The target is the VapC9 PIN-like domain-containing protein from a Micrarchaeota archaeon.

Target sequence: MKILVDTNILLALVEARVDIVALAQDVFPEAGFCVMRQTIEEIKAKRPTALMLIEGYLAKNKFSTIPGQGKADDLILQWASREGAAVATLDFALKKRLKKAGVQVISVKNNKLIL

Starting binder sequence: QSVRLEDFSPAEIEEFVDLAFGLVVDEAKREGKFDSMSKDELQAALERFLDEKMGESWRKDPVYDQIMARMRKVVAAAKQ

In silico complex, binder last:
């Protein structure tokens, strides 16, 4: 199983101490983790202090970086639909789009996964 | 193109330390160690975290004194 992790989930690591890899491994012990390159660039532009810490987390947890050009939300939807991946996100608008497309959505509330 | 500590403003240095400290505290709590850690032990854990993240060269960085001053503040606040 592949889990594609968006900007807001990665920022929650440093801002709210939400560890998506730890939470997801309890439910999906064989999951692999991915991030769009555009997600990394968005964090670099918005929160460079956070990115310095997030890059270490991505490396430690062996995240695959998915290439692409264009808007991150569109790339996430296209890639996850094609690969049969789940998407971890806190973005309500993206969640609605993903559900309409039949993509599994993972979210977090009170430091617990919401499936 | 890499992000460097010397390029951060004073406010960004404080934010970086605050974020790093949050991760150190969270790990200590998950390990059941936070309540028993002294200020000195917590300070050492945060310094060790930065040594691991960035190598020991941050100690020679021009912003070293700003980093250490902020570390002392966040550690003191956490153990009040």
């Amino acid at each position: 199983m592949k889990i594609l992790v968006d900007t807001n989930i990665l920022l929650a690591l440093v801002e709210a101490r939400v560890d998506i890899v730890a939470l997801a491994q309890d439910v999906f012990p064989e999951a692999g983790f991915c991030v769009m390159r555009q997600t990394i660039e968005e964090i670099k532009a918005k929160r460079p202090t956070a990115l310095m810490l997030i890059e270490g987390y991505l490396a430690k947890n062996k995240f695959s970086t998915i290439p692409g050009q264009g808007k991150a939300d569109d790339l996430i939807l296209q890639w996850a639909s094609r690969e049969g991946a789940a998407v971890a996100t806190l973005d309500f608008a993206l969640k609605k789009r993903l559900k309409k497309a039949g993509v599994q959505v993972i979210s977090v509330k009170n430091n617990k996964l919401i499936l | 193109q890499s992000v460097r500590l010397e390029d951060f403003s004073p406010a960004e240095i404080e934010e970086f330390v605050d974020l790093a400290f949050g991760l150190v505290v969270d790990e200590a709590k998950r390990e059941g160690k936070f309540d028993s850690m002294s200020k000195d032990e917590l300070q050492a854990a945060l310094e060790r975290f930065l040594d691991e993240k960035m190598g020991e060269s941050w100690r020679k960085d021009p912003v070293y004194d700003q980093i250490m001053a902020r570390m002392r503040k966040v550690v003191a606040a956490a153990k009040q």

All structures and binding changes described here are computed predictions, not measurements.

## Step 1: E12I

E12, in the binder's first helix, rests against target T49. Once E12I is in the sequence, predicted affinity is much lower, and the starting design remains the running best. The variant has no reliable docked arrangement. A branched, nonpolar side chain may suit this spot poorly, though the original contact hardly explains so large a loss.

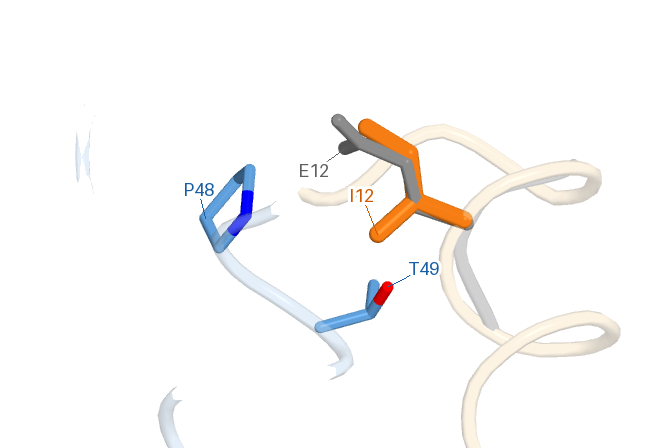
E12I laid onto the earlier pose near target P48 and T49, with the old side chain gray, the new one orange and target residues blue. Throughout, dashed lines are the polar contacts of just the one model drawn; the description keeps to bonds found in a majority of the models.

## Step 2: L5F + E12Q

Binder L5, in the opening loop, lies against target M52, while binder E12 meets target T49. Seemingly, the L5F + E12Q variant's predicted affinity is about the same as that of the running best, which stays in place. Both new residues keep these partners, and binder K53 approaches the like charge of target K60. Position 12 appears not to need its charge.

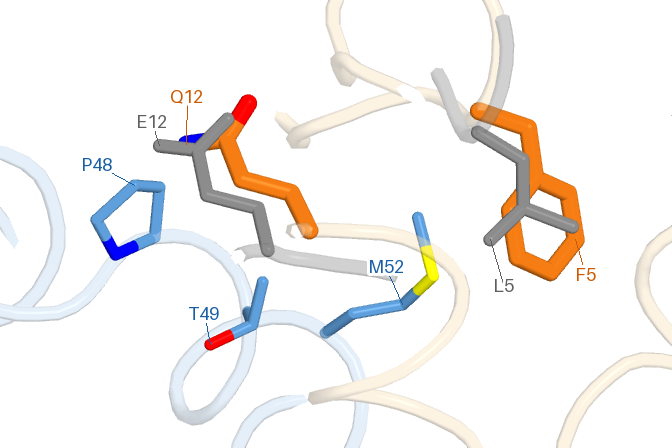
L5F + E12Q with target P48, T49 and M52.

## Step 3: F16Y + G22P

In the first helix, binder F16 nestles among target T49, M52 and L53, and binder G22 grazes target R17. If F16Y + G22P were made, predicted binding would be severely compromised, so the pair is dropped. No dependable pose emerges. Proline can disrupt a helix and a hydroxyl can disturb nonpolar packing, so either substitution could be responsible.

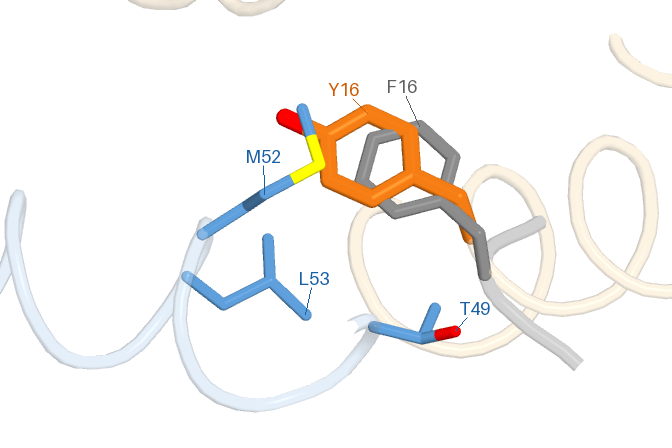
F16Y with target T49, M52 and L53.

## Step 4: F16Y

This step changes only binder F16, the ring against target T49, M52 and L53. Once F16Y is in the sequence, predicted affinity falls steeply, and the running best stands. Again the complex cannot be placed with confidence, so proline is not needed for the loss. The largely hydrophobic patch probably offers the added hydroxyl too little room or no partner.

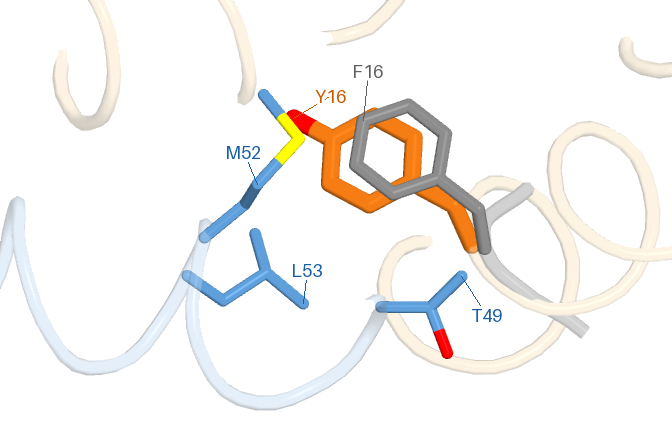
F16Y beside target T49, M52 and L53.

## Step 5: F8Y

Binder F8, in the opening loop, sits against target P48, T49 and M52. The F8Y variant's predicted affinity appears higher, and it becomes the running best. Y8 keeps target M52 and forms a hydrogen bond to target E55. The pose shifts: binder V3 leaves target P48 and M52 for G56, and binder E27 gains a salt bridge to target R17, although binder R30 also nears that positive charge. This hydroxyl finds an acceptor, which plausibly favors the new arrangement.

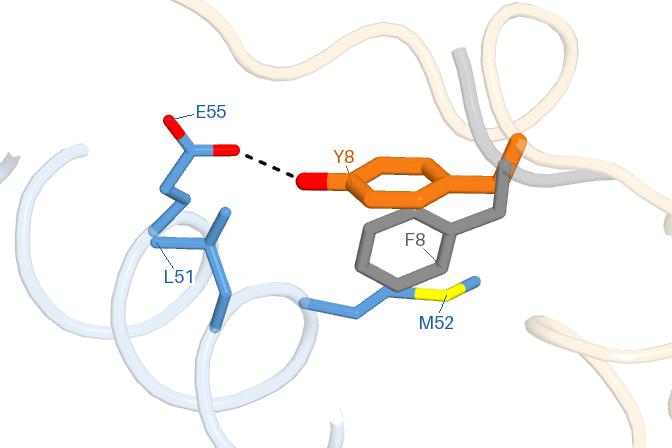
F8Y with target L51, M52 and E55, the old binder laid onto the new pose.

## Step 6: E12Q + R30K

In the first helix, binder E12 now only brushes target M52, and binder R30 lies near the like-charged target R17. If E12Q + R30K were made, predicted binding would be improved, and both substitutions join F8Y in the running best. Q12 still brushes target M52, while K30 makes only slight contact with target R17. Lysine remains positive but may hold its charge farther away, easing repulsion; neither substitution is tested alone, so the credit cannot be assigned.

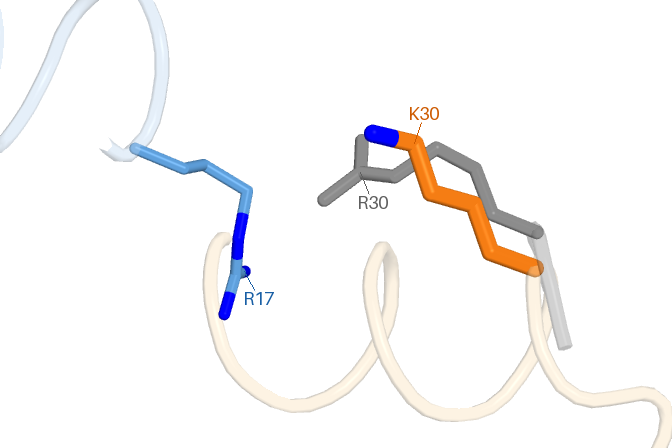
R30K beside target R17.

## Step 7: K53E

Binder K53, in the second helix, forms a salt bridge with D19 in a target loop. With K53E in the sequence, affinity is predicted to be much lower, and the substitution is discarded. E53 merely skims target G56 and Y57, the pose shifts, and binder Y8 loses its hydrogen bond to target E55. Reversing the charge likely turns attraction to the aspartate into repulsion.

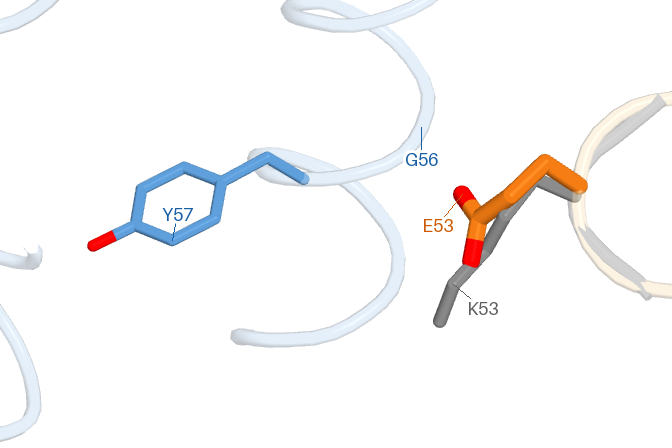
K53E with target G56 and Y57, the old binder laid onto the new pose.

## Step 8: F49T

Binder F49, also in the second helix, leans on target L53. Seemingly, the F49T variant's computed affinity is far below that of the running best, so F49 stays. T49 of the binder makes no lasting contact with the target. Threonine is probably too short to cover the leucine, and the ring may also support the binder's own fold.

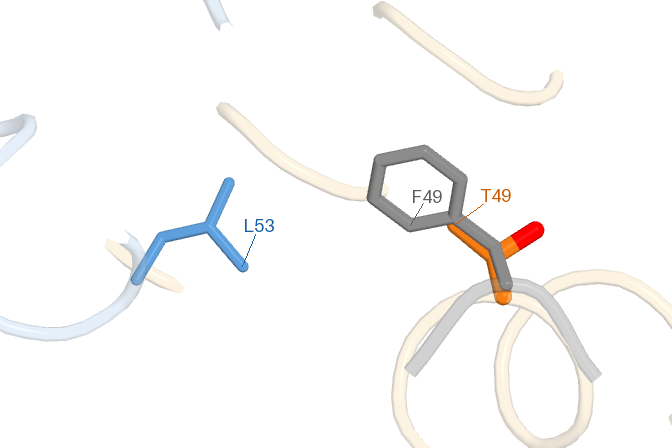
F49T near target L53.

## Step 9: E52M

Binder E52, in the second helix, hydrogen-bonds through its backbone to target K60. If E52M were made, predicted binding would be essentially untouched, and the running best is unchanged. Methionine preserves the bond, though binder E27 loses some packing against target R17. A backbone interaction can survive a change of side chain, which likely explains the tolerance.

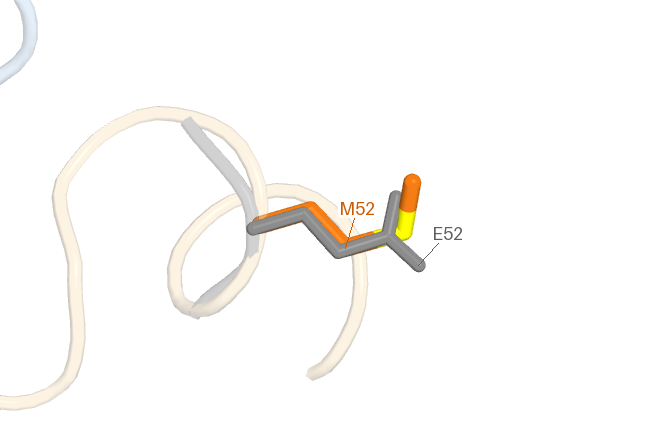
E52M, with no target residue close enough to be drawn.

## Step 10: Y8F + L23F

Binder Y8 contacts target M52 and bonds to E55; binder L23, in the first helix, lies against target V14 and R17, with a backbone hydrogen bond to the latter. Once Y8F + L23F is in the sequence, predicted affinity is lower, and the pair is set aside. The pose shifts, F8 returns to target P48 and T49, and F23 adds target L13. Both hydrogen bonds disappear, as does the salt bridge from binder E27 to target R17. The extra packing apparently fails to repay these polar losses.

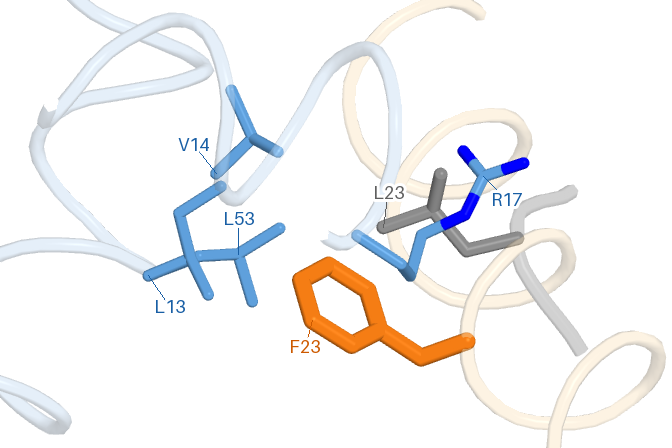
L23F with target L13, V14, R17 and L53.

## Step 11: D26Q

Binder D26, in the first helix, has only glancing contact with target R17. The D26Q variant's predicted affinity seems lower than that of the running best, so D26 is retained. Q26 has no stable target contact, and neighboring binder E27 loses its salt bridge to R17. The aspartate may help hold the arginine in place by adding negative charge nearby.

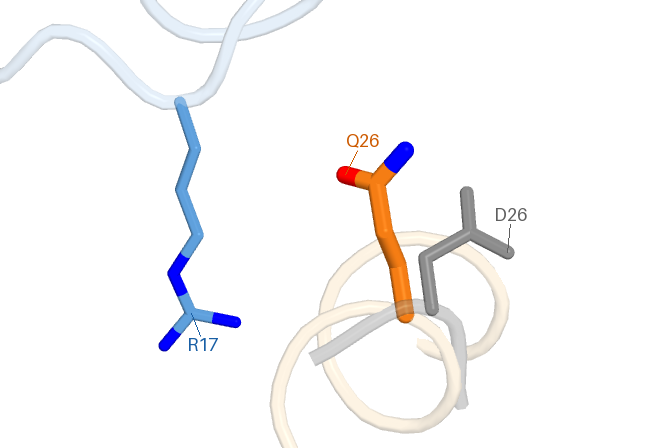
D26Q near target R17.

## Step 12: L19F + E27H

In the first helix, binder L19 fits against target V14 and A50, and binder E27 pairs with target R17. If L19F + E27H were made, predicted binding would be badly compromised; neither is kept. F19 adds target T49, which binder E15 no longer touches, and H27 meets target R17 without a salt bridge. Crowding by the ring, the missing charge, or both could account for the decline.

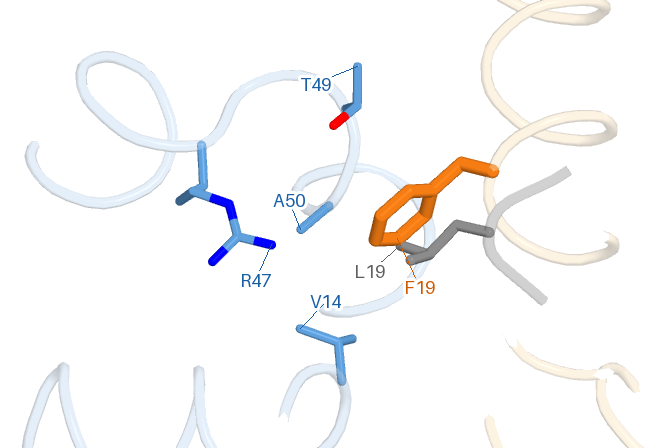
L19F with target V14, R47, T49 and A50.

## Step 13: I13L + K53F

Binder I13, in the first helix, rests on target M52, and binder K53 pairs with target D19. Once I13L + K53F is in the sequence, predicted affinity drops sharply, and the running best holds. The new leucine scarcely reaches target M52. F53 settles against target L13, L53 and Y57, while binder F49 and M54 lose target L53. The ring may displace useful packing as well as forfeit the salt bridge, but I13L could also contribute.

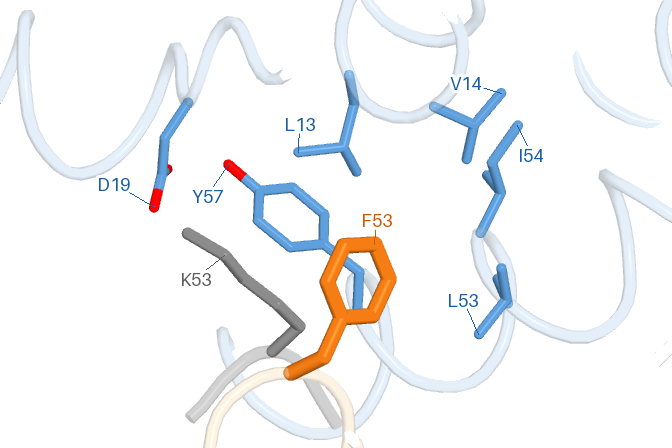
K53F with target L13, V14, D19, L53, I54 and Y57.

## Step 14: K53V

Here the only change is to binder K53, the charged partner of target D19. Seemingly, the K53V variant's predicted affinity is lower, and it is not carried forward. V53 touches target L53 and Y57, and binder E27 loses its salt bridge to target R17. Hydrophobic contact appears to be an inadequate replacement for lysine's reach and charge.

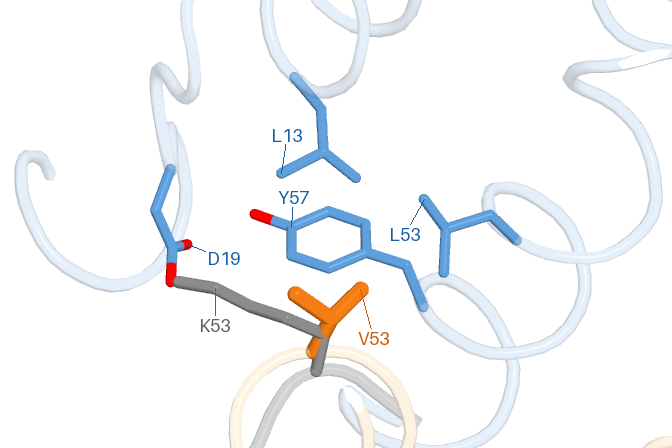
K53V with target L13, D19, L53 and Y57.

## Step 15: Y8F + F16Y

Binder Y8 touches target M52 and bonds to E55, while binder F16 covers target M52 and L53. If Y8F + F16Y were made, predicted binding would be greatly weakened, so the running best remains. The pose shifts, both rings reach target T49, and the polar links to target E55 and from binder E27 to target R17 vanish. Consistent with steps 4 and 5, the hydroxyl seems useful only where it finds a partner.

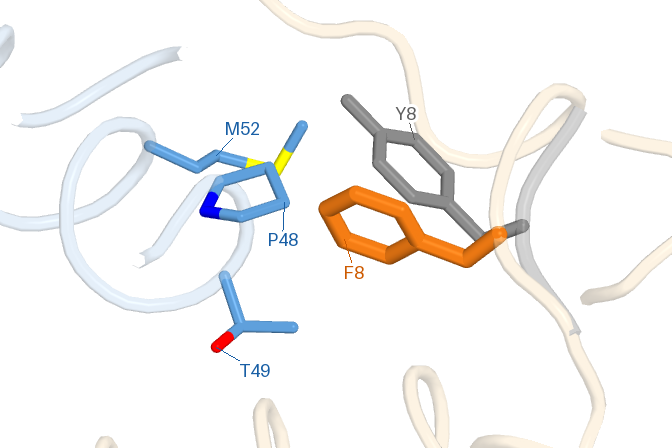
Y8F with target P48, T49 and M52, the old binder laid onto the new pose.

## Step 16: Q1N + K53Y

Binder Q1, at the chain's tip, lightly touches target R37 and T65; binder K53 pairs with target D19. With Q1N + K53Y in the sequence, expected affinity is much lower, and the pair is dropped. N1 grazes target A59, and Y53 lies against target L13. The lost salt bridge is the likelier cause, although this step does not separate the substitutions.

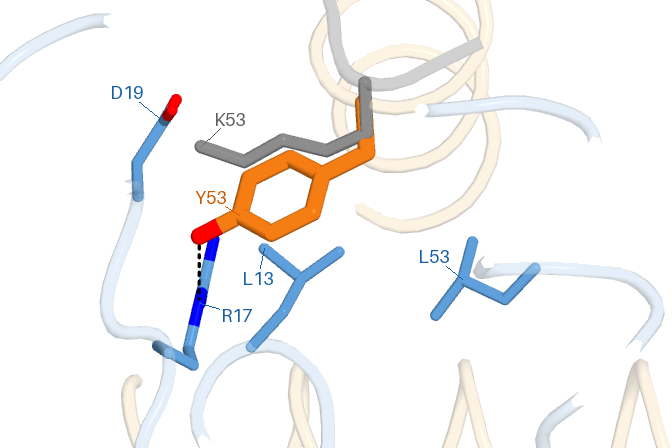
K53Y with target L13, R17, D19 and L53.

## Step 17: I13Y + V24Y

In the first helix, binder I13 contacts target M52, and binder V24 just reaches target R17. The I13Y + V24Y variant's modelled affinity appears far lower, leaving the running best as it was. Y13 keeps target M52, Y24 finds no consistent partner, and binder F49 loses target L53. The larger rings may disturb how the binder's helices fit together, though the contacts leave the cause uncertain.

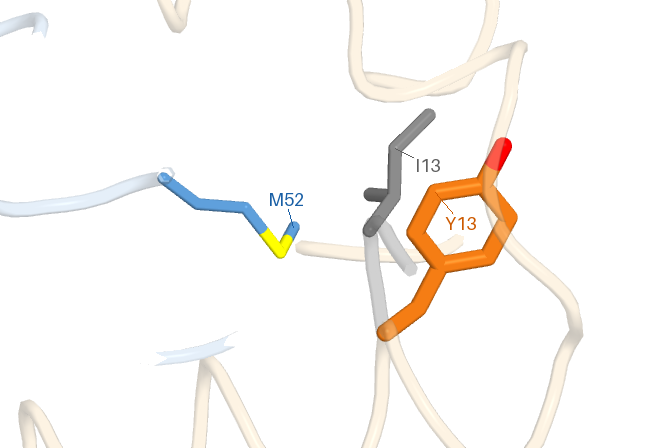
I13Y beside target M52.

## Step 18: I13W + L19F

Binder I13 sits on target M52, and binder L19 on target V14 and A50. If I13W + L19F were made, predicted binding would be heavily compromised, and neither is adopted. The rings keep those partners and F19 adds target T49, but binder E15 loses target T49 and binder L23 loses target V14. Binder E6 also nears the like-charged target E55. Added bulk may be pushing neighbors off the surface.

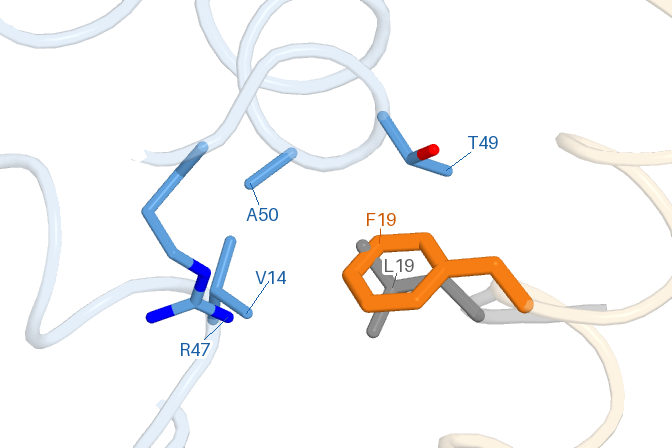
L19F beside target V14, R47, T49 and A50.

## Step 19: L5F + K53Q

Binder L5 lies against target M52, and binder K53 bridges to target D19. Once L5F + K53Q is in the sequence, predicted affinity is much lower, so the running best is kept. F5 retains target M52, Q53 only skims target D19 and its surroundings, and binder E27 loses its salt bridge to target R17. Since L5F was tolerated in step 2, albeit in another background, the missing positive charge is the more plausible cause.

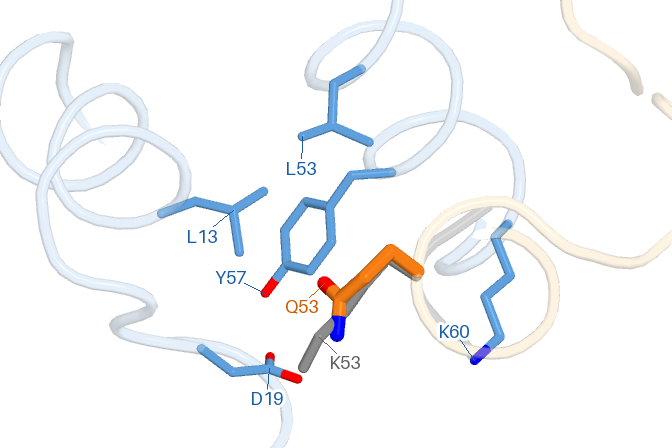
K53Q with target L13, D19, L53, Y57 and K60.

## The final design

The best design comes from step 6 and carries F8Y + E12Q + R30K. Its interface is modelled with confidence, and its predicted binding is far better than that of the starting design.

Final sequence: QSVRLEDYSPAQIEEFVDLAFGLVVDEAKKEGKFDSMSKDELQAALERFLDEKMGESWRKDPVYDQIMARMRKVVAAAKQ

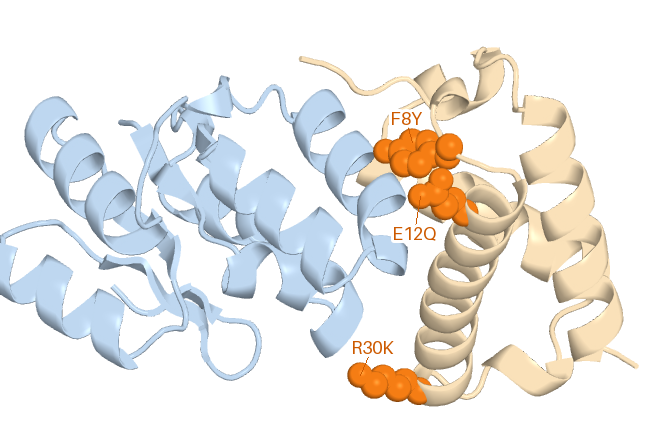
The final complex, with the target pale blue, the binder pale orange and side chains that differ from the start as orange spheres.

The predictions favor a hydrophobic center that covers target V14, A50, M52 and L53. Binder F16 and F49 supply plain aromatic rings, while L5, I13, L19, L23 and M54 fill in around them. A hydroxyl at binder position 16 and a small polar residue at 49 are disfavored. Variants with rings at 13, 19 or 23 also fare worse, though each carries a second substitution.

Around that center, the predictions favor matched polar partners: binder Y8 for target E55, binder K53 for target D19, and acidic binder residues at 26 and 27 for target R17. Every variant replacing K53 ranks lower, even those that gain packing. Glutamine at binder position 12 and lysine at 30 are favored together, whereas isoleucine at 12 is best avoided. Binder position 52, which interacts through its backbone, accepts either glutamate or methionine.